Substitutions in a nanobody against a bacterial MmcQ/YjbR family DNA-binding protein

Target, the MmcQ/YjbR family protein: MDKQQLLDYCLMKPGSEQDYQSDWQADRVRVAEKMFALIGEAYGRPVISLKCGIELAEQLRDRHAEIIPGYYLNKAHWNSVYLDGALPDSQFYQLIDISYQLVVAGLSKKKRQELGI

Starting nanobody, numbered sequentially along the chain: QVQLVESGGGLVQAGGSLRLSCAASGRTDSINAMGWFRQAPGKEREFVAAIYWSSGTTYYADSVKGRFTISRDNAKNTVYLQMNSLKPEDTAVYYCAAETDDVADLSRAKFYDYWGQGTQVTVSS

Predicted structure:
């Protein structure tokens, strides 16, 4: 999976903004200042870290060796996915969608209306 | 953008008490957790206490456990640090910090994006 393709897909999400977090050496994508994607490294390998429901996060880790508990992030709520593994591109996009929707669902109704989402 | 302003610092005798406040403004609905750090002259910034905004779950450095209490008032967007049984070694600039990204370790300064300017606490013997 290509890092720039993942970043481009994230940035197509409504209200998404990117910055670079130099202390973490990672590209961060947020909506309403809440992160839904972090693209960096874990254990010397490129990863994307994404928010996931606790039960689904555990199921994904059980099924896929390339999915590990969130690096730098709350390990109950976040998974890190190796870009260099065997996971299909379509699954990366699905996991990005899940993360974005979880973060947006946690925003206030007023905030969602301000962003048009 | 979250802005943080500390208050409540000052000079106090050993064994005394102080209460610090940190008022948050701006996009405060994005706050996940808030914390207190401190820095004495010539030393690195060290963790004091942190609180998750929603759950109210708290964490403390061992050096302050049992003496300091962190609390929050979500309606006022304010976090407090009640400091009791103060010692000269508690003398430092105290910084309020906030994070919005659901980080793994609230005790590490590098995971906080938003910082106040600091308030001086001086404990005389």
């Amino acid at each position: 999976m290509d890092k720039q393709q993942l970043l481009d897909y994230c940035l197509m999400k409504p209200g998404s903004e990117q910055d670079y977090q130099s202390d973490w050496q990672a590209d961060r994508v947020r909506v309403a200042e809440k992160m839904f994607a972090l693209i960096g490294e874990a254990y010397g390998r490129p990863v994307i870290s994404l928010k996931c429901g606790i039960e689904l996060a555990e199921q994904l880790r059980d099924r896929h060796a390339e999915i590990i508990p969130g690096y730098y992030l709350n390990k109950a709520h976040w998974n890190s996915v190796y870009l260099d593994g065997a996971l299909p591109d379509s699954q990366f996009y699905q996991l990005i969608d899940i993360s974005y929707q979880l973060v947006v669902a946690g925003l206030s109704k007023k905030k969602r209306q301000e962003l048009g989402i | 953008q979250v802005q943080l302003v500390e208050s409540g610092g000052g000079l106090v005798q050993a064994g005394g008490s102080l209460r610090l406040s940190c008022a948050a403004s701006g996009r405060t609905d994005s706050i996940n957790a808030m914390g207190w750090f401190r820095q004495a002259p010539g030393k690195e910034r060290e963790f004091v206490a942190a609180i998750y905004w929603s759950s109210g779950t708290t964490y403390y450095a061992d050096s302050v456990k049992g003496r300091f209490t962190i609390s929050r008032d979500n309606a006022k967007n304010t976090v407090y640090l009640q400091m009791n049984s103060l010692k000269p070694e508690d003398t430092a600039v105290y910084y309020c910090a906030a994070e919005t990204d659901d980080v793994a370790d609230l005790s590490r300064a590098k995971f906080y994006d938003y910082w106040g300017q600091g308030t001086q606490v001086t404990v005389s013997s």

All structures were computed and all binding outcomes inferred from them; nothing was measured.

The first variant combined Val103→Asn and Phe111→Trp in the binder's CDR3 loop. Both original side chains lay against target Trp24, and Phe111 also met target Tyr72. The short version for this pair: likely far worse binding. The nanobody could no longer be placed reliably on the target. A polar amide or a larger ring may have suited this aromatic patch poorly, but the two effects were not separated.

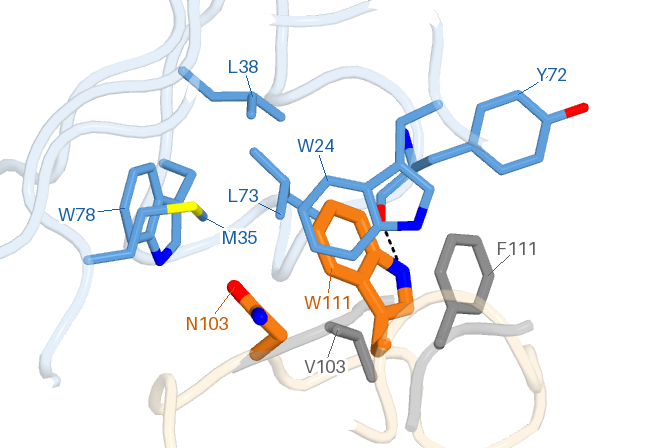
Val103→Asn and Phe111→Trp, with old side chains in gray, new ones in orange and target residues, including Trp24 and Tyr72, in blue. Each close-up shows one of several predicted models, with close polar atoms joined by dashes; only those that persist from model to model count as bonds in the text.

Asp102→Gly and Arg108→Glu came next, also in CDR3. Asp102 hydrogen-bonded to target Asn74, His77 and Trp78, while Arg108 had no steady partner. In this binder, the pair sharply reduced predicted binding, and no dependable complex emerged. Removing the hydrogen-bonding carboxylate was a plausible cause, although the charge reversal could have contributed.

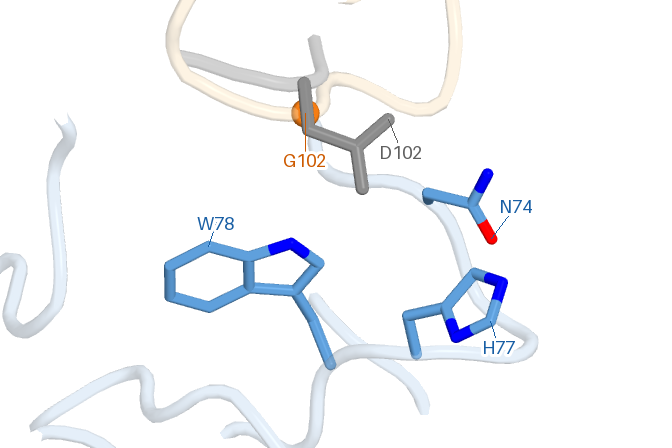
Asp102→Gly beside target Asn74, His77 and Trp78.

Ala104→Asp changed a CDR3 residue that rested on target Tyr72 and Leu73 and bonded backbone to backbone with Tyr72. Its predicted effect on binding, judged against the starting design, was an improvement, and the variant became the working design. Asp104 kept those contacts and added a salt bridge to target Lys75. That pairing probably outweighed the hydrogen bonds lost from binder Thr100 to the target Glu33 backbone and from binder Asp102 to target His77.

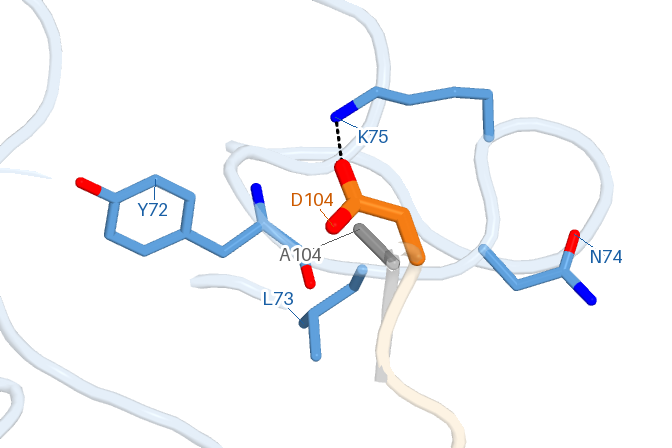
Ala104→Asp with target Tyr72, Leu73, Asn74 and Lys75.

Asp101→Asn and Asp104→Glu altered CDR3 acids that formed salt bridges, the former with target Arg28 and Arg30, the latter with target Lys75. In short, binding was likely unchanged, and neither was kept. Asn101 hydrogen-bonded to Arg28 and still lay against target Trp24 and Met35, while Glu104 preserved the Lys75 bridge. Binder Thr100 and Asp113 lost their links to Arg30, and binder Val103 left Trp24. The contacts did not explain why these losses cost so little.

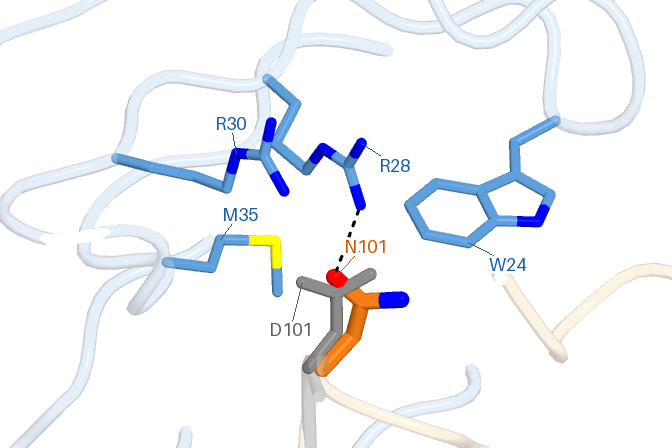
Asp101→Asn among target Trp24, Arg28, Arg30 and Met35.

In CDR1, Arg27→Trp replaced a side chain that leaned on target Glu33 and sat near the like charge of target Lys111. The substitution did not appreciably alter modelled binding and was set aside. Trp27 lay against target Ala32, Glu33 and Lys111, and binder Ser30 gained packing with target Lys34. Neither the added surface nor the removal of the charge seemed to matter much.

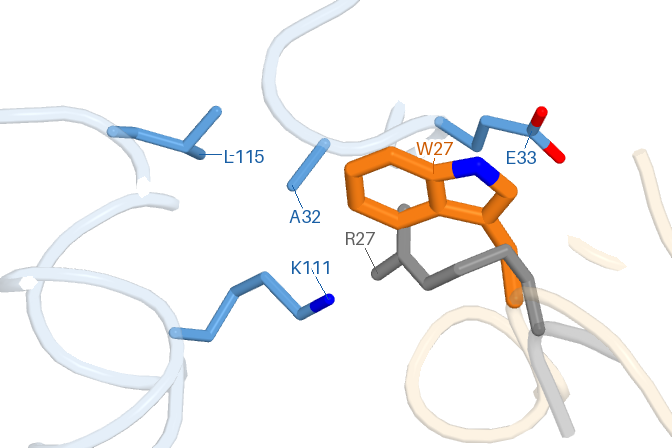
Arg27→Trp near target Ala32, Glu33 and Lys111.

Asp101→Arg reversed the charge of the CDR3 residue paired with target Arg28 and Arg30. The expected effect, relative to the working design, was a reduction in binding. Arg101 hydrogen-bonded to target Gln21 and packed with target Trp24, Arg28 and Met35, but the salt bridges were gone. Binder Thr100 and Asp113 also lost hold of Arg30. New hydrogen bonds elsewhere apparently could not offset placing a positive charge beside the target's arginines.

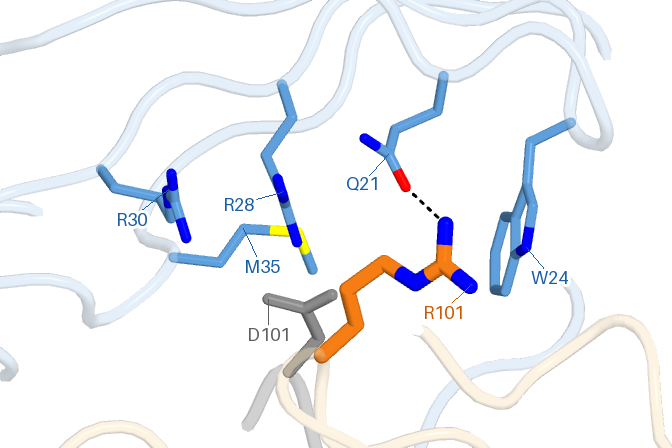
Asp101→Arg with target Gln21, Trp24, Arg28, Arg30 and Met35.

Val103→Phe was tried with Asp104→Lys, changing the CDR3 residues that met target Trp24 and Lys75, respectively. The short version here was likely worse binding. Phe103 reached across target Trp24, Tyr72 and Leu73, while binder Asp101 lost touch with Trp24. Lys104 kept the backbone bond to Tyr72 but could not pair with Lys75. The missing salt bridge was a reasonable explanation, though crowding by the new ring remained possible.

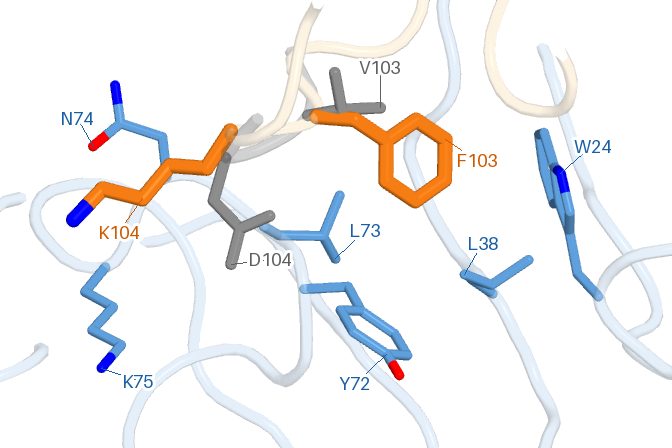
Val103→Phe and Asp104→Lys against target Trp24, Tyr72, Leu73 and Lys75.

Thr100→Trp replaced a small CDR3 residue that hydrogen-bonded to target Arg30. In this binder, it reduced computed binding. The indole only grazed target Arg30, Glu33 and Lys34, although binder Ser30 gained packing with Lys34. The large ring seemed to give up a polar contact without finding a snug place of its own.

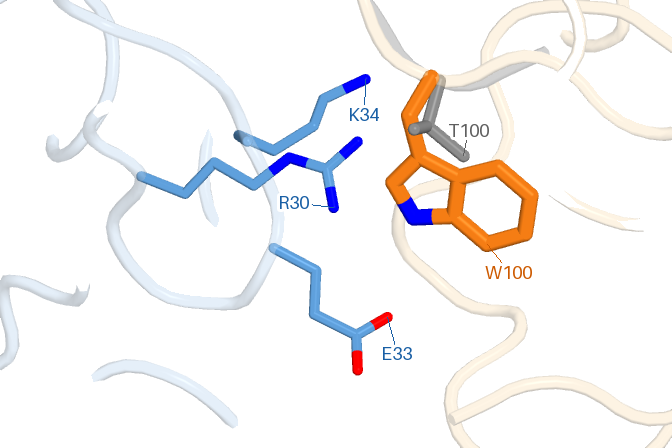
Thr100→Trp beside target Arg30, Glu33 and Lys34.

Asp104→Val and Tyr114→Phe were combined in CDR3. Asp104 lay along target Tyr72 and Leu73 and paired with target Lys75, whereas Tyr114 only brushed target Glu33. Against the working design, the predicted effect was a large reduction in binding, with no trustworthy placement of the nanobody. Charge loss alone seemed insufficient, since the starting alanine had supported a complex. Valine's branching or the missing tyrosine hydroxyl may have added to the cost.

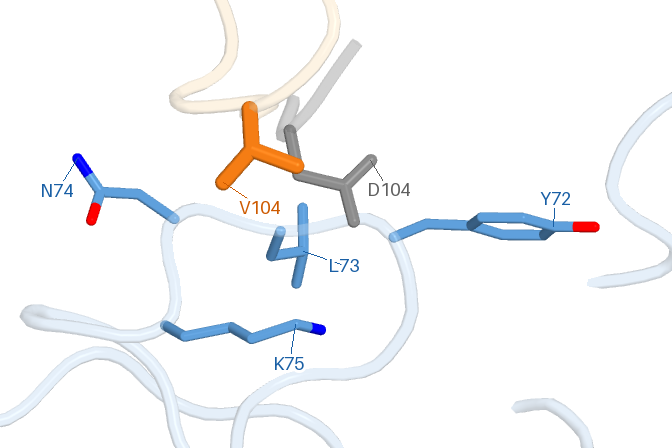
Asp104→Val with target Tyr72, Leu73, Asn74 and Lys75.

Ser30→His enlarged a CDR1 residue whose backbone hydrogen-bonded to target Lys34. In brief, there was likely no change in binding, and serine stayed. His30 hydrogen-bonded to target Glu33 and rested against Glu33 and Lys34, but the backbone bond disappeared. The exchange was probably about even.

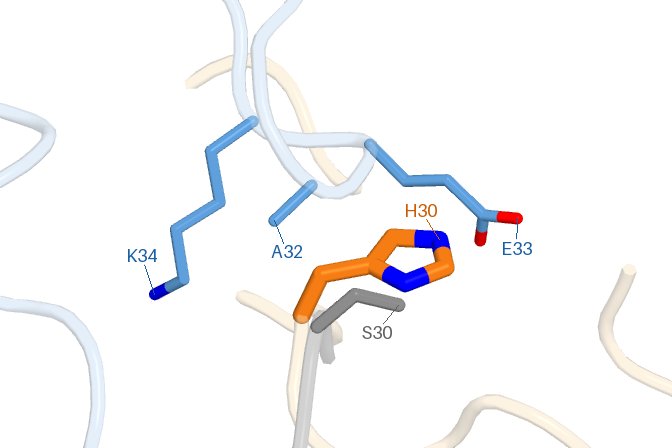
Ser30→His near target Ala32, Glu33 and Lys34.

Asp102→Glu and Phe111→Ser were made together in CDR3. Asp102 hydrogen-bonded to target Asn74 and Trp78, and Phe111 covered target Trp24 and Tyr72. In this binder, the pair boosted predicted binding, and both entered the working design. Glu102 retained the Trp78 bond and the backbone bond to Asn74 while forming a salt bridge with target Lys51. Ser111 hardly reached Trp24. The longer acid's reach offered a plausible explanation, but neither substitution was tested alone.

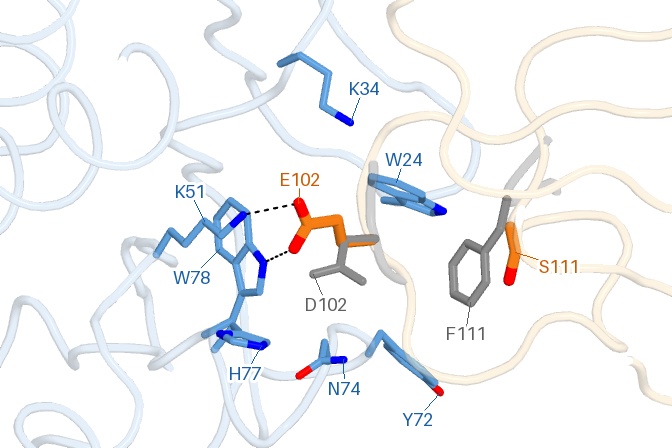
Asp102→Glu and Phe111→Ser with target Trp24, Lys51, Tyr72, Asn74 and Trp78.

Glu102→Phe and Lys110→Glu followed in the same loop. Glu102 engaged target Lys51, Asn74 and Trp78, while Lys110 lay against target Asp23 and bonded through its backbone to target Trp24. The modelled effect, judged against the updated working design, was a steep reduction in binding. The complex was too uncertain to read contacts from. Phenylalanine could not replace the acid's polar bonds, and Glu110 might have repelled Asp23, so either could have been responsible.

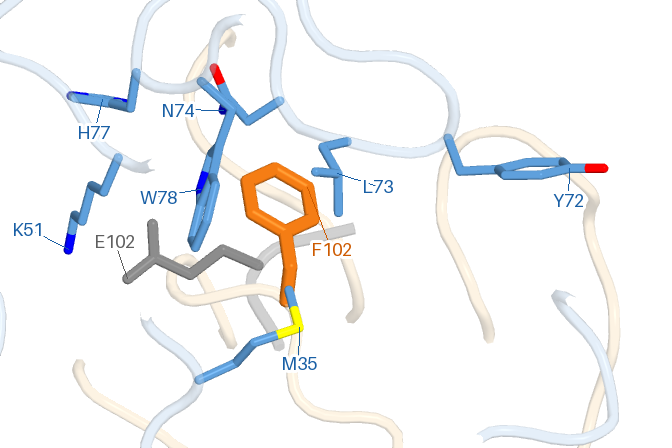
Glu102→Phe among target Lys51, Asn74, His77 and Trp78.

Asp104→Gly removed the CDR3 side chain that lay along target Tyr72, Leu73 and Lys75 and paired with the lysine. The short version for this substitution: likely much worse binding. No reliable bound arrangement remained. Because alanine had been tolerated here, glycine probably cost more than the salt bridge, also removing packing and loosening the backbone that bonded to Tyr72.

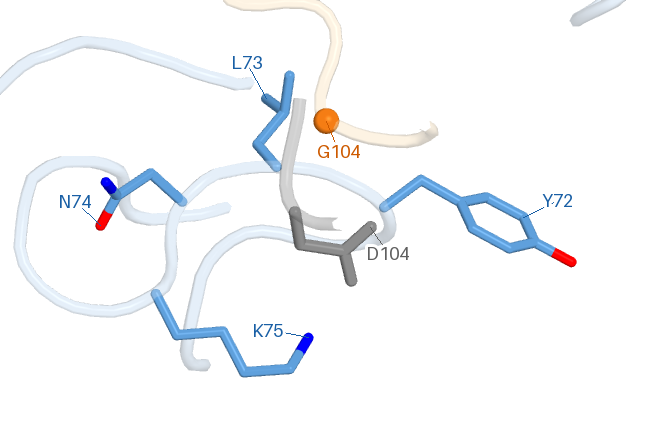
Asp104→Gly with target Tyr72, Leu73, Asn74 and Lys75.

Arg27→Lys exchanged basic residues in CDR1, where arginine touched target Glu33 close to target Lys111. In this binder, it left expected binding about the same, and arginine was retained. Lys27 had the same contact and the same positive neighbor. Together with the tryptophan variant, this suggested a permissive position.

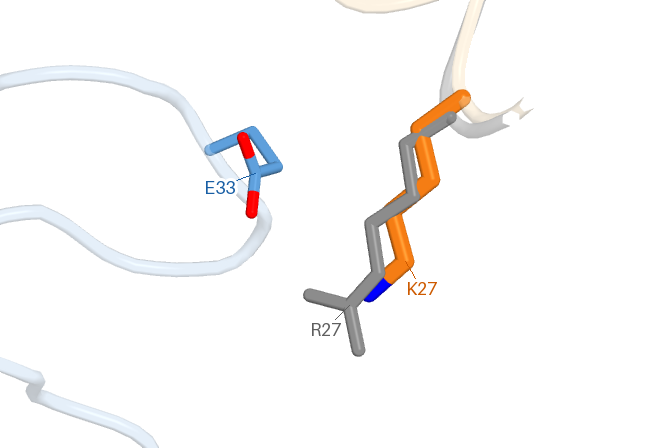
Arg27→Lys beside target Glu33.

Asp101→Thr and Asp104→Ala replaced the CDR3 acid facing target Arg28 and Arg30 and the one facing target Lys75. Their computed effect relative to the working design was a large loss of binding, and the nanobody found no convincing position. Each site had tolerated a neutral residue while the other was acidic. Neutralizing both may have been too much, or threonine may have fitted poorly.

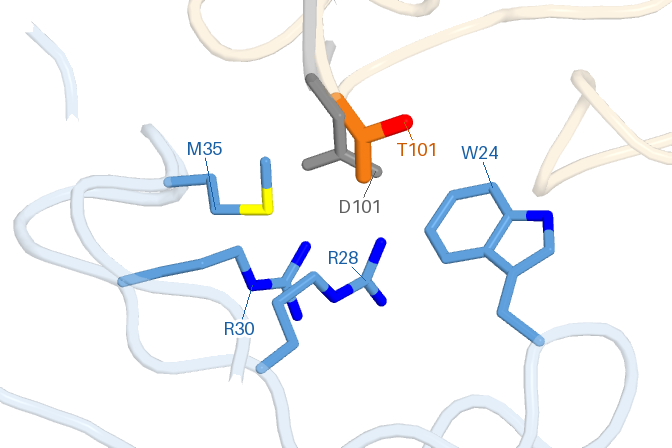
Asp101→Thr among target Trp24, Arg28, Arg30 and Met35.

Ser30→Ala in CDR1 was paired with Thr100→Leu in CDR3. Ser30 touched target Glu33 and bonded through its backbone to target Lys34, while Thr100 hydrogen-bonded to target Arg30. In short, binding was likely better, and both were carried forward. Ala30 and Leu100 each made a backbone hydrogen bond to Lys34. The threonine's bond to Arg30 was gone, as was the bond from binder Asp113 to target Gln21. The loops may have settled more favorably around Lys34, with leucine accommodated where tryptophan had not been, but the gain could not be assigned to either substitution.

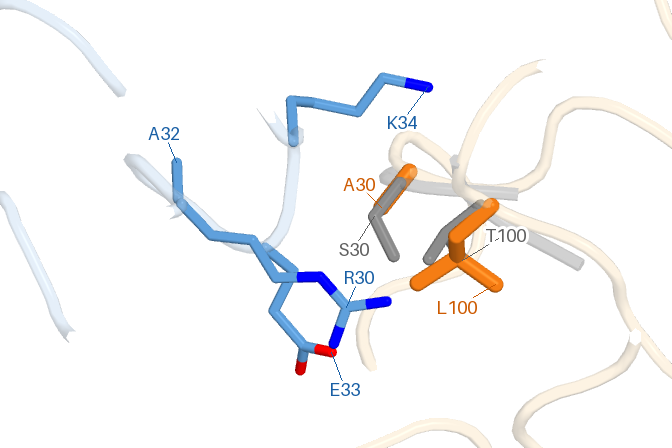
Ser30→Ala and Thr100→Leu near target Arg30, Ala32, Glu33 and Lys34.

Arg108→Lys and Lys110→Ile changed the later part of CDR3. Arg108 by then rested on target Tyr72, and Lys110 touched target Asp23 with its backbone bonded to target Trp24. In this binder, the pair weakened predicted binding. Lys108 made no lasting contact, and Ile110 stayed against Asp23 but lost the Trp24 bond. Either loss could have mattered, as could removing a positive charge near Asp23.

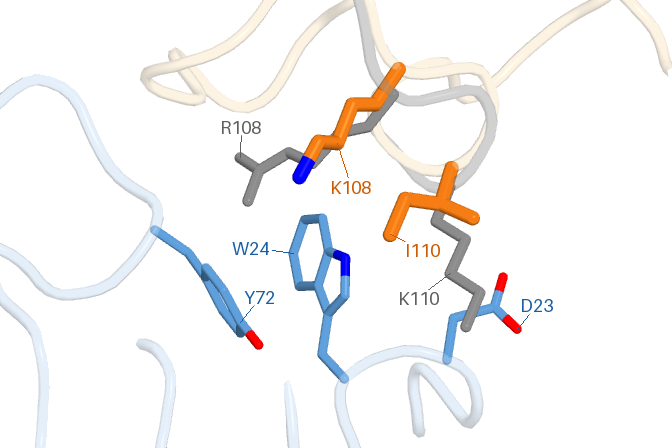
Arg108→Lys and Lys110→Ile with target Asp23, Trp24 and Tyr72.

Ala109→Glu was combined with the reversion Ser111→Phe in CDR3. Ala109 had no consistent target contact, and Ser111 only skimmed target Trp24. The predicted effect on binding, judged against the working design, was neutral, and neither was adopted. Glu109 found no partner, Phe111 again covered target Trp24 and Tyr72, and binder Lys110 gained a hydrogen bond to Tyr72. The ring appeared dispensable, unless the added acid masked a benefit.

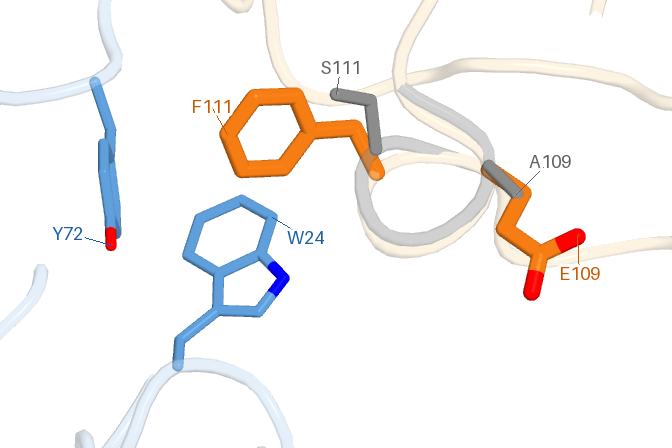
Ala109→Glu and Ser111→Phe with target Trp24 and Tyr72.

The best design overall carried Ser30→Ala, Thr100→Leu, Asp102→Glu, Ala104→Asp and Phe111→Ser. It was predicted to bind far better than the starting nanobody, and its interface was modelled with confidence.

Final sequence: QVQLVESGGGLVQAGGSLRLSCAASGRTDAINAMGWFRQAPGKEREFVAAIYWSSGTTYYADSVKGRFTISRDNAKNTVYLQMNSLKPEDTAVYYCAAELDEVDDLSRAKSYDYWGQGTQVTVSS

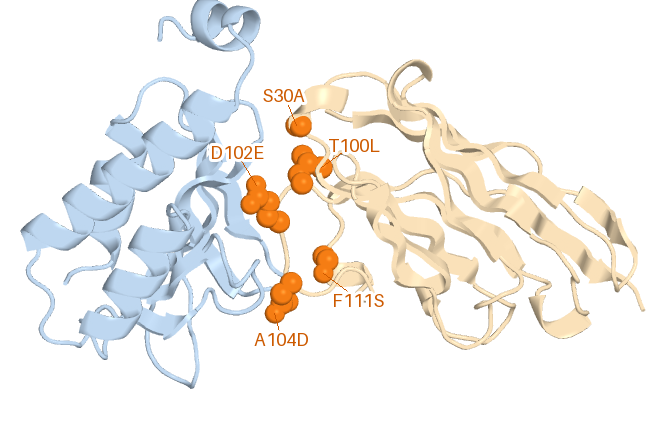
The whole final complex, with the target in pale blue, the binder in pale orange and side chains that differ from the start as orange spheres.

The predictions favored an acidic CDR3 matched to the target's basic residues. Binder Asp101 and Asp113 paired with target Arg28 and Arg30, binder Glu102 reached target Lys51 and Trp78, and binder Asp104 paired with target Lys75. The acid at 104 had the clearest support, having improved the prediction on its own. Backbone hydrogen bonds to target Tyr72 and Asn74 aligned this stretch, while binder Val103 supplied a compact nonpolar contact with target Trp24.

Around that core, the predictions preferred binder Ala30 with Leu100, both bonding through their backbones to target Lys34, and keeping binder Arg108 and Lys110 against target Tyr72 and Asp23, respectively. Binder positions 27, 109 and 111 appeared more forgiving, and extra packing alone did not reliably help. The predictions argued directly against tryptophan at binder position 100, arginine at 101 and glycine at 104. Paired substitutions also cautioned, less specifically, against removing the acid at 102, putting asparagine or phenylalanine at 103, putting lysine or valine at 104, and neutralizing 101 and 104 together.